Biochemist: The target is a CheY-like receiver domain from Algoriphagus, a kind of protein known from bacterial signalling. The binder, a nanobody, covers a surface built mostly from helix faces, with a strand edge and two loop positions beside them. Both chains are numbered straight through from their first residue.
Target sequence: MQILLIEDDLLEQARFSQTLALLHFEIIIIHAEDGQEALDILTTAKTLPNLILLDLNMPRLNGIEFLKKIRTMPNLKLIPVVVFSTSTNLSDINSCYELGIASFIQKPFDHKLYKETVKSLINYWSIRTLHTITPK
Starting binder: EVQLVESGGGLVQPGGSLRLSCTASGMDLLGYVLGWYRQAPGNQRELAATINHHGRAKYADSVKGRFTISRDKNTVYLQMNSLKPEDTAVYYCHLVFFTEDFEELEYWGQGTQVTVSS

Backbone model:
Amino acid sequence: MQILLIEDDLLEQARFSQTLALLHFEIIIIHAEDGQEALDILTTAKTLPNLILLDLNMPRLNGIEFLKKIRTMPNLKLIPVVVFSTSTNLSDINSCYELGIASFIQKPFDHKLYKETVKSLINYWSIRTLHTITPK
Amino acid sequence: EVQLVESGGGLVQPGGSLRLSCTASGMDLLGYVLGWYRQAPGNQRELAATINHHGRAKYADSVKGRFTISRDKNTVYLQMNSLKPEDTAVYYCHLVFFTEDFEELEYWGQGTQVTVSS
């Protein structure tokens, strides 16, 4: 399984990848620090990710703009997006769901809960039937 | 026990260059951020540059284009070019990592003085 992680914080990138390693998940993680880098990756990739994890706590509104852009692109619009963020802003949550995210998951600060949240997320998406898109 | 070993500080003229190094030893690190913060007299400690174990880096705006951070395993290097008097500070190596029990641990080096004389 291949995940595109959109996260600008270097420590949060490290925490996610270490959590997968300690849980013994062999998941390929592709990193992007903002929506533009994520879009560049998705438009040039030979193999598309099975899941996009999106953090909204970035220096710009790139997350919402990124969602708007990929939802207009036939080869990308069906890729499931899970928002994984510390935000509890109802406006952000509503906007993301209007843009067709699969889920909005609040990122826990508790280490134990973070581990269990990541475990549940990976287990769920590993058993899902996912579309395959031929890159352009 | 994790230990941070710093080197490379000193006195340099404006426009000069220095290279700092910091080695994190004492355990194998799975996930980390390692890099440099700096503190001028009377100021708060601020980020200069950091890098994670994936090789992704962040820079303070004040040093972009002049400083380059790089890593080789658990050692980070800060190449500082075109140094200015405002770069004068104590530079602290900084490590953050997570234990196998997901505890976040933070270590600071002893600091190394960088002085850019006007």

Structural biologist: Everything here, structures and outcomes alike, is computed; nothing has been measured. The patch is mixed. Target L10, L11, A14 and L22 are greasy, Q18 offers hydrogen bonds, R15 and K115 are positive, and E33 and E37 are negative. In the starting model, CDR2 sits near the acids, while CDR3 lies across the helices.

Biochemist: Take the middle of CDR3 first. What does the swap F98R do?

Structural biologist: Binder F98 packs against target L11, R15 and Q18, and its backbone hydrogen-bonds to Q18. F98R is strongly disfavored by the calculation. The model no longer places the binder with confidence, so there are no new contacts to read. A likely reason is that a positive charge replaces an aromatic ring beside the target's own R15. The start remains the current lead.

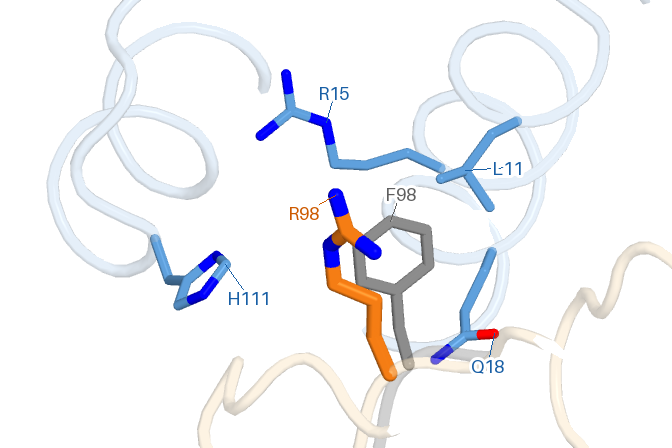
F98R laid onto the earlier design's pose, with the old side chain gray, the new one orange and target L11, R15, Q18 and H111 blue. Here and below, any dashes link polar atoms that lie close in one sampled model; a bond that most other predictions lack is treated as absent in the text.

Biochemist: Further along the same loop, F102L?

Structural biologist: F102 packs on target T19, L22, H111 and K115, with a backbone hydrogen bond to H111. The swap is favored by the calculation, so L102 is carried forward. Leucine keeps all four packing partners and adds Q18, though the backbone bond drops out of the model. Nearby, binder H53 now reaches S17, F98 reaches A14 and E103 reaches H111. Perhaps the smaller, still greasy side chain simply fits better.

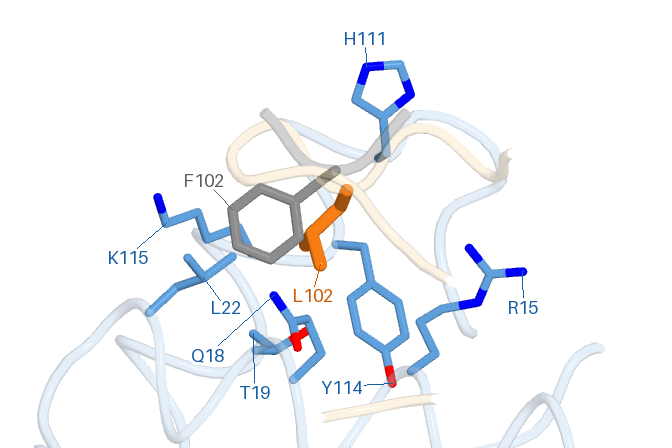
F102L, with target R15, Q18, T19, L22, H111, Y114 and K115.

Biochemist: The next design pairs K58Y with L102F.

Structural biologist: K58, in CDR2, uses its side chain to hydrogen-bond to the backbone of target D8, packs on L10 and forms a salt bridge with E33. L102 has the contacts just described. K58Y/L102F is strongly disfavored by the calculation, and no reliable pose comes back. L102F only restores the starting residue, so this design is the start plus K58Y. The size of the drop therefore points to K58Y, probably because tyrosine has no positive charge to offer E33. The lead keeps K58 and L102.

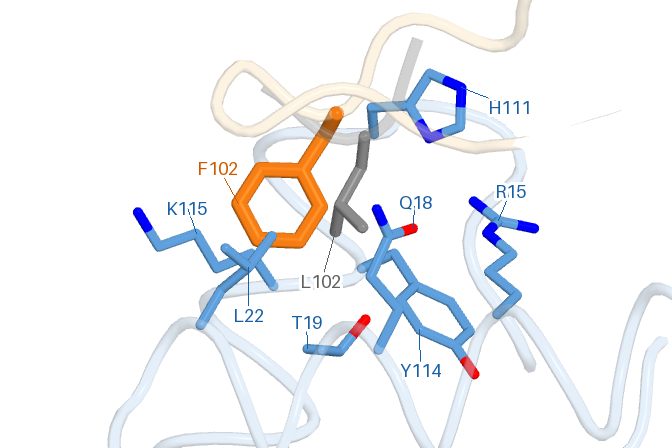
L102F, with target R15, Q18, T19, L22, H111, Y114 and K115.

Biochemist: Now two swaps together, L29S in CDR1 and T50N in CDR2.

Structural biologist: L29 has no steady contact with the target, and T50 only grazes L10. L29S/T50N is favored by the calculation, and both swaps join the lead. S29 hydrogen-bonds to target Q18, and the backbone of neighboring L30 does too. N50 still just grazes L10, while binder H54 loses its hydrogen bond to S17. A polar serine near a polar glutamine makes sense, but the pair was never split, so neither swap can claim the gain.

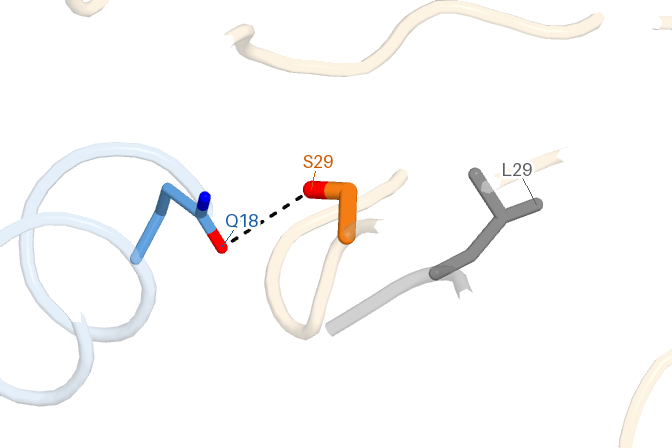
L29S, with target Q18.

Biochemist: Does F98R behave differently on this lead?

Structural biologist: F98 now packs on target L11, A14, R15 and Q18, and keeps its backbone bond to Q18. The swap is again strongly disfavored by the calculation, and again the model finds no dependable placement. The inference is unchanged: arginine's charge suits neither the greasy neighbors nor R15. F98 stays.

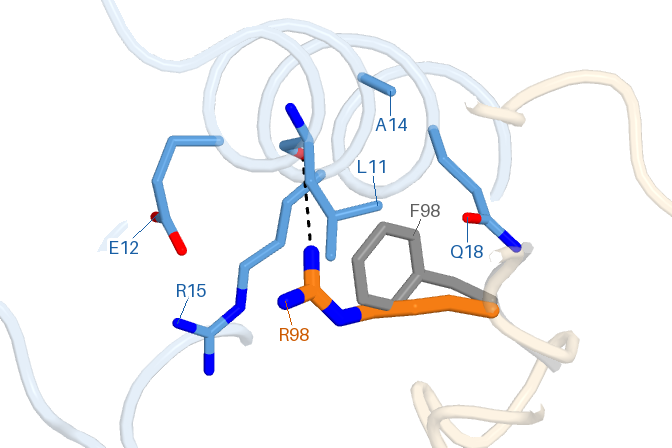
F98R, with target L11, E12, A14, R15 and Q18.

Biochemist: And K58R with F98G?

Structural biologist: K58 still holds the D8 backbone, L10 and E33, and F98 has the packing just listed. K58R/F98G is strongly disfavored by the calculation, so the lead is unchanged. R58 reproduces every contact of K58, whereas G98 has no steady contact at all. Binder Y32 shifts onto L11, A14 and R15, but S29 and L30 lose their hydrogen bonds to Q18, and L30 leaves A21. The missing ring at 98 is the likelier cause, though the two swaps were not tested apart.

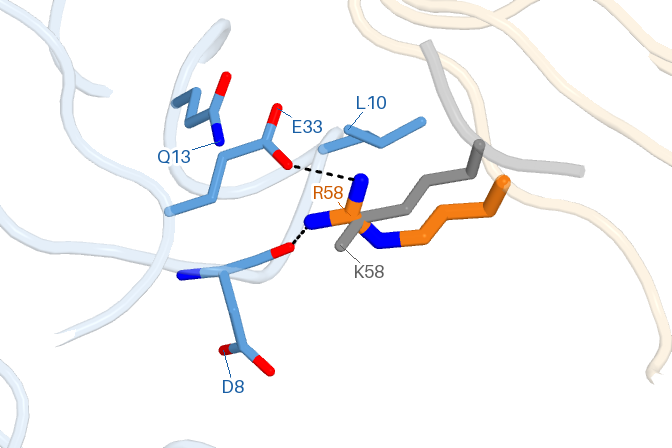
K58R, with target D8, L10, Q13 and E33.

Biochemist: Turn to H54F in CDR2.

Structural biologist: H54 packs on target H31. The calculation is neutral on this swap, so H54 stays. F54 packs on both Q13 and H31, binder H53 also meets Q13, and R56 hydrogen-bonds to H31. Against that, F98 loses its backbone bond to Q18. The larger ring finds more to touch, but the gains and the loss may roughly cancel.

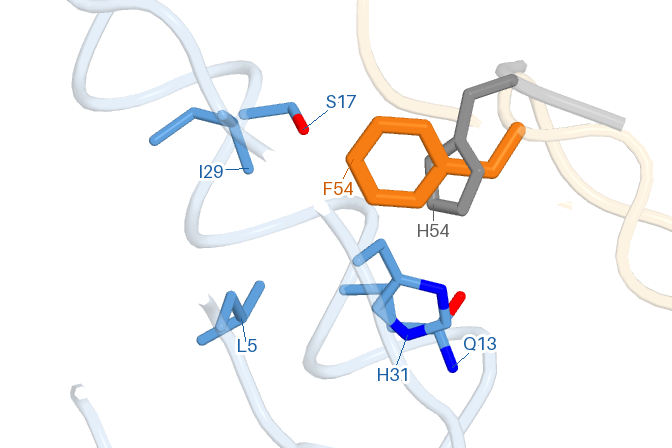
H54F, with target L5, Q13, S17, I29 and H31.

Biochemist: R56T, two positions on?

Structural biologist: R56 hydrogen-bonds to the backbone of target H31 and forms salt bridges with E33 and E37. Its replacement is neither favored nor disfavored by the calculation, and R56 is kept. T56 gives up the charge pairing but packs on L10 and E33 and hydrogen-bonds to Q13. Those new contacts may make up for the lost charge.

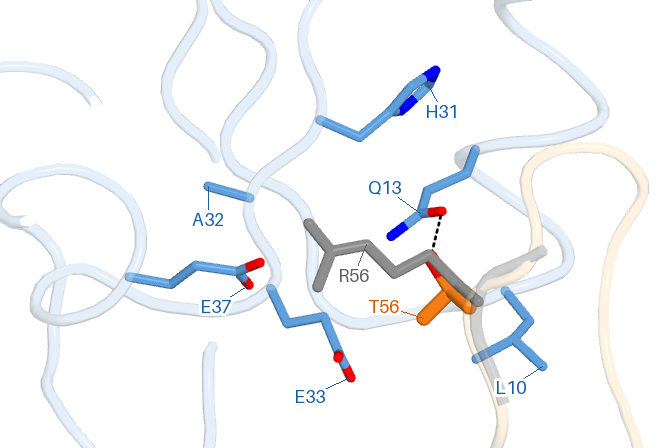
R56T, with target L10, Q13, H31, A32, E33 and E37.

Biochemist: E100R reverses a charge in CDR3. What follows?

Structural biologist: E100 packs on target L22. The calculation sees no real difference, and the lead stands. R100 packs on the same leucine, which suggests that the charge matters little here.

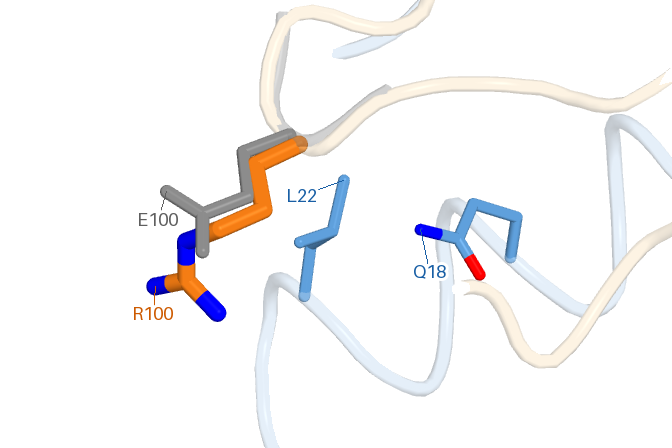
E100R, with target Q18 and L22.

Biochemist: N52T, back in CDR2?

Structural biologist: The N52 side chain hydrogen-bonds to the backbone of target L10 and to Q13, and also packs on L10. This swap comes out level in the calculation, so N52 remains. T52 keeps only the packing. Binder R56 moves onto L10 and loses its salt bridge with E33. The contacts don't explain why so much can go at no predicted cost.

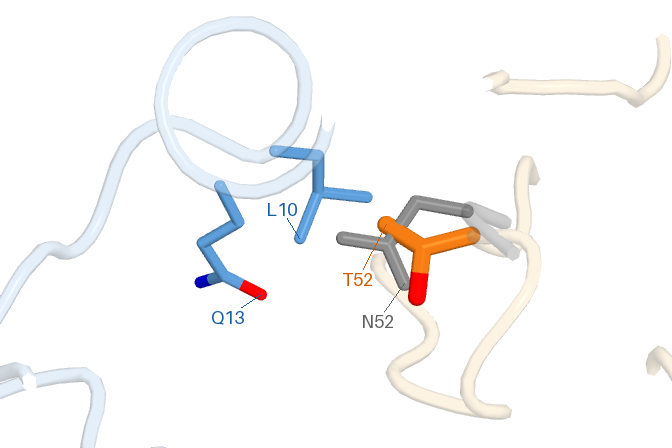
N52T, with target L10 and Q13.

Biochemist: What about E103T?

Structural biologist: E103 packs on target H111. The swap is neither favored nor disfavored by the calculation, and E103 stays. T103 scarcely meets H111, so that contact seems to add little by itself.

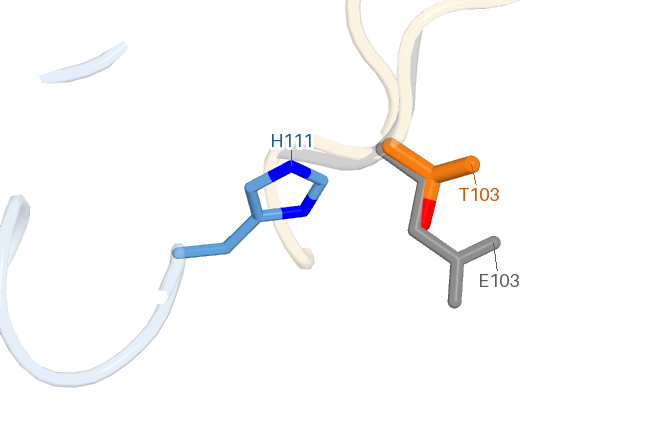
E103T, with target H111.

Biochemist: Y32N, in CDR1?

Structural biologist: Y32 just brushes target A14. Here too the calculation shows no clear preference, and the lead keeps Y32. N32 hydrogen-bonds to Q18, H54 bonds to S17, the E100 backbone bonds to K115, and L102 adds Y114. In exchange, S29 and L30 lose their bonds to Q18, and L30 leaves A21. It looks like one set of contacts traded for another.

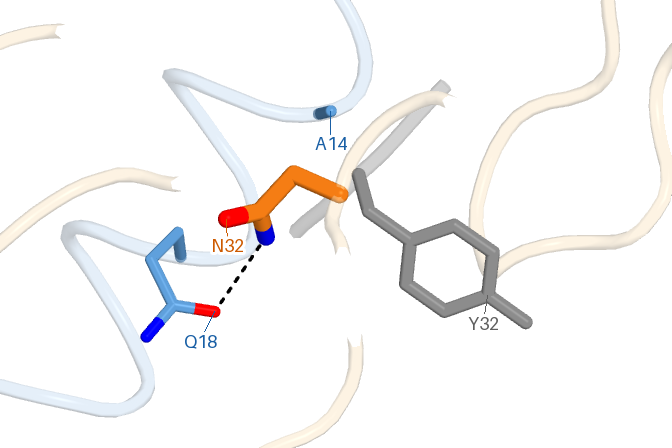
Y32N, with target A14 and Q18.

Biochemist: E104D keeps the charge but shortens the side chain.

Structural biologist: E104 forms a salt bridge with target R15. The swap is favored by the calculation, and D104 enters the lead. D104 keeps that salt bridge. Around it, the L102 backbone bonds to R15, the E100 backbone bonds to K115, and L102 packs on Y114. F98 loses its backbone bond to Q18, and E100 its packing on L22. The shorter acid may let the loop settle better while still answering R15's charge.

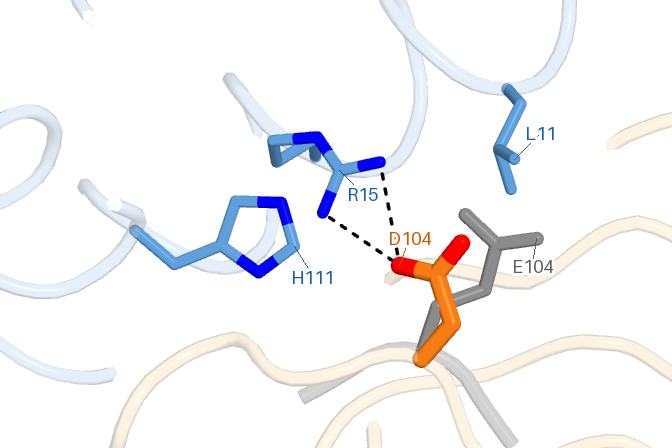
E104D, with target L11, R15 and H111.

Biochemist: Next, R56T together with F98R.

Structural biologist: In this lead, R56 bonds to the backbone of target H31 and pairs with E37, while F98 packs on L11, A14, R15 and Q18. R56T/F98R is strongly disfavored by the calculation, with no trustworthy pose. R56T alone was neutral on an earlier lead, so F98R probably accounts for most of the loss. Both original residues stay.

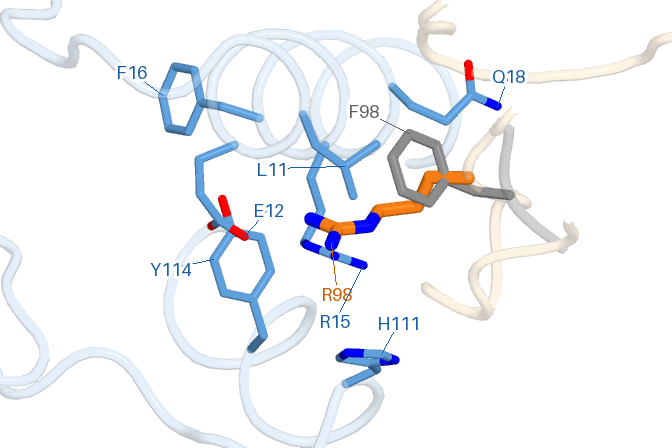
F98R laid onto the earlier design's pose, with target L11, E12, R15, F16, Q18, H111 and Y114.

Biochemist: H54F, this time beside D104?

Structural biologist: H54 still packs on target H31. The outcome is level once more, and the lead doesn't change. F54 packs on Q13, I29 and H31, H53 gains Q13, and R56 hydrogen-bonds to H31. The added contact brings no predicted benefit, and the contacts don't show why.

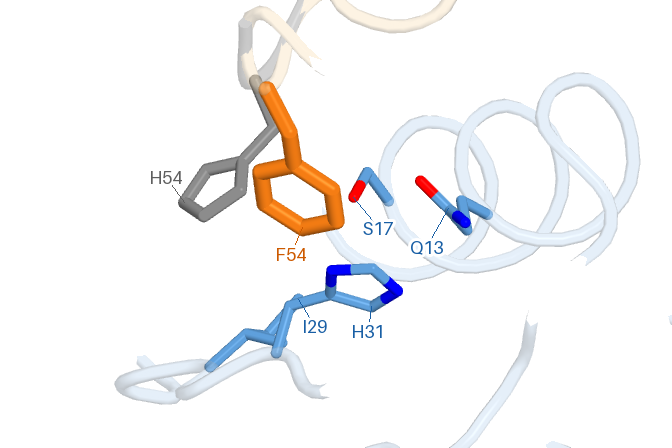
H54F, with target Q13, S17, I29 and H31.

Biochemist: G31F puts a large ring in CDR1.

Structural biologist: G31 touches the target only through a backbone hydrogen bond to Q18. The swap is plainly disfavored by the calculation, so G31 stays. F31 does pack on S17, Q18 and A21. However, the L30 backbone loses its bond to Q18, H53 its packing on S17, and the E100 backbone its bond to K115. The ring's bulk probably disturbs its neighbors more than its own packing repays.

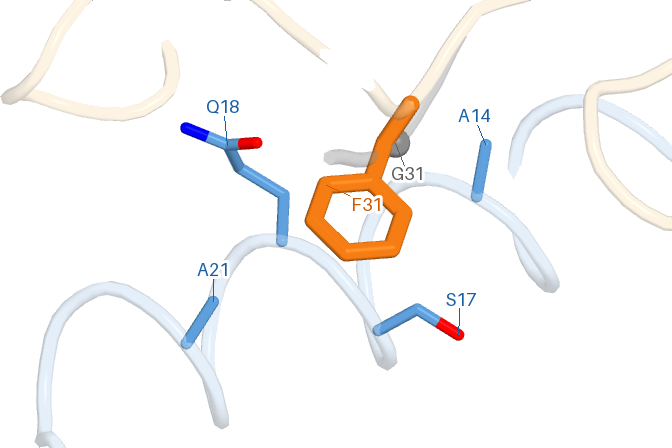
G31F, with target A14, S17, Q18 and A21.

Biochemist: And F98R on the lead that carries D104?

Structural biologist: F98 packs on target L11, A14, R15 and Q18. The swap is strongly disfavored by the calculation, and the pose is lost as before. The same clash of character, charge against a greasy site beside R15, remains the simplest inference.

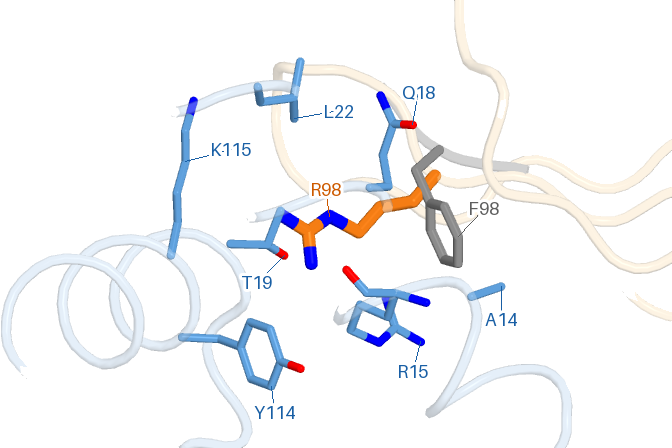
F98R laid onto the earlier design's pose, with target A14, R15, Q18, T19, L22, Y114 and K115.

Biochemist: Which design finishes as the overall best, and how does it compare with the start?

Structural biologist: It is the lead carrying L29S, T50N, F102L and E104D, and the calculation favors it strongly over the start.
Final binder: EVQLVESGGGLVQPGGSLRLSCTASGMDSLGYVLGWYRQAPGNQRELAANINHHGRAKYADSVKGRFTISRDKNTVYLQMNSLKPEDTAVYYCHLVFFTEDLEDLEYWGQGTQVTVSS

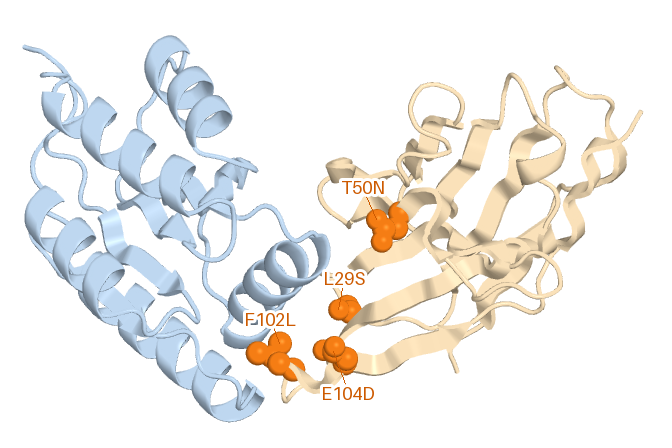
The whole final complex, target pale blue and binder pale orange, with the side chains that differ from the start as orange spheres.

Biochemist: So what does this target want from a binder?

Structural biologist: The predictions favor an aromatic residue at binder 98, over target L11, A14, R15 and Q18. Arginine failed there on every lead, and glycine did so alongside K58R. At 102 they favor leucine over phenylalanine, among T19, L22, H111 and K115. At 104 they favor a short acid facing R15.

Biochemist: And nearer the target's acids?

Structural biologist: Keep a positive charge at 58 for E33. Tyrosine looks poor there, while arginine preserves the contacts but was never tested alone. In CDR1, keep 31 small, since phenylalanine is disfavored. Serine at 29 looks helpful beside Q18, with the doubt that it arrived together with N50. Positions 32, 52, 54, 56, 100 and 103 each tolerated the single swap tried, so they seem freer. The main things to avoid are charge or lost bulk at 98, and added bulk at 31.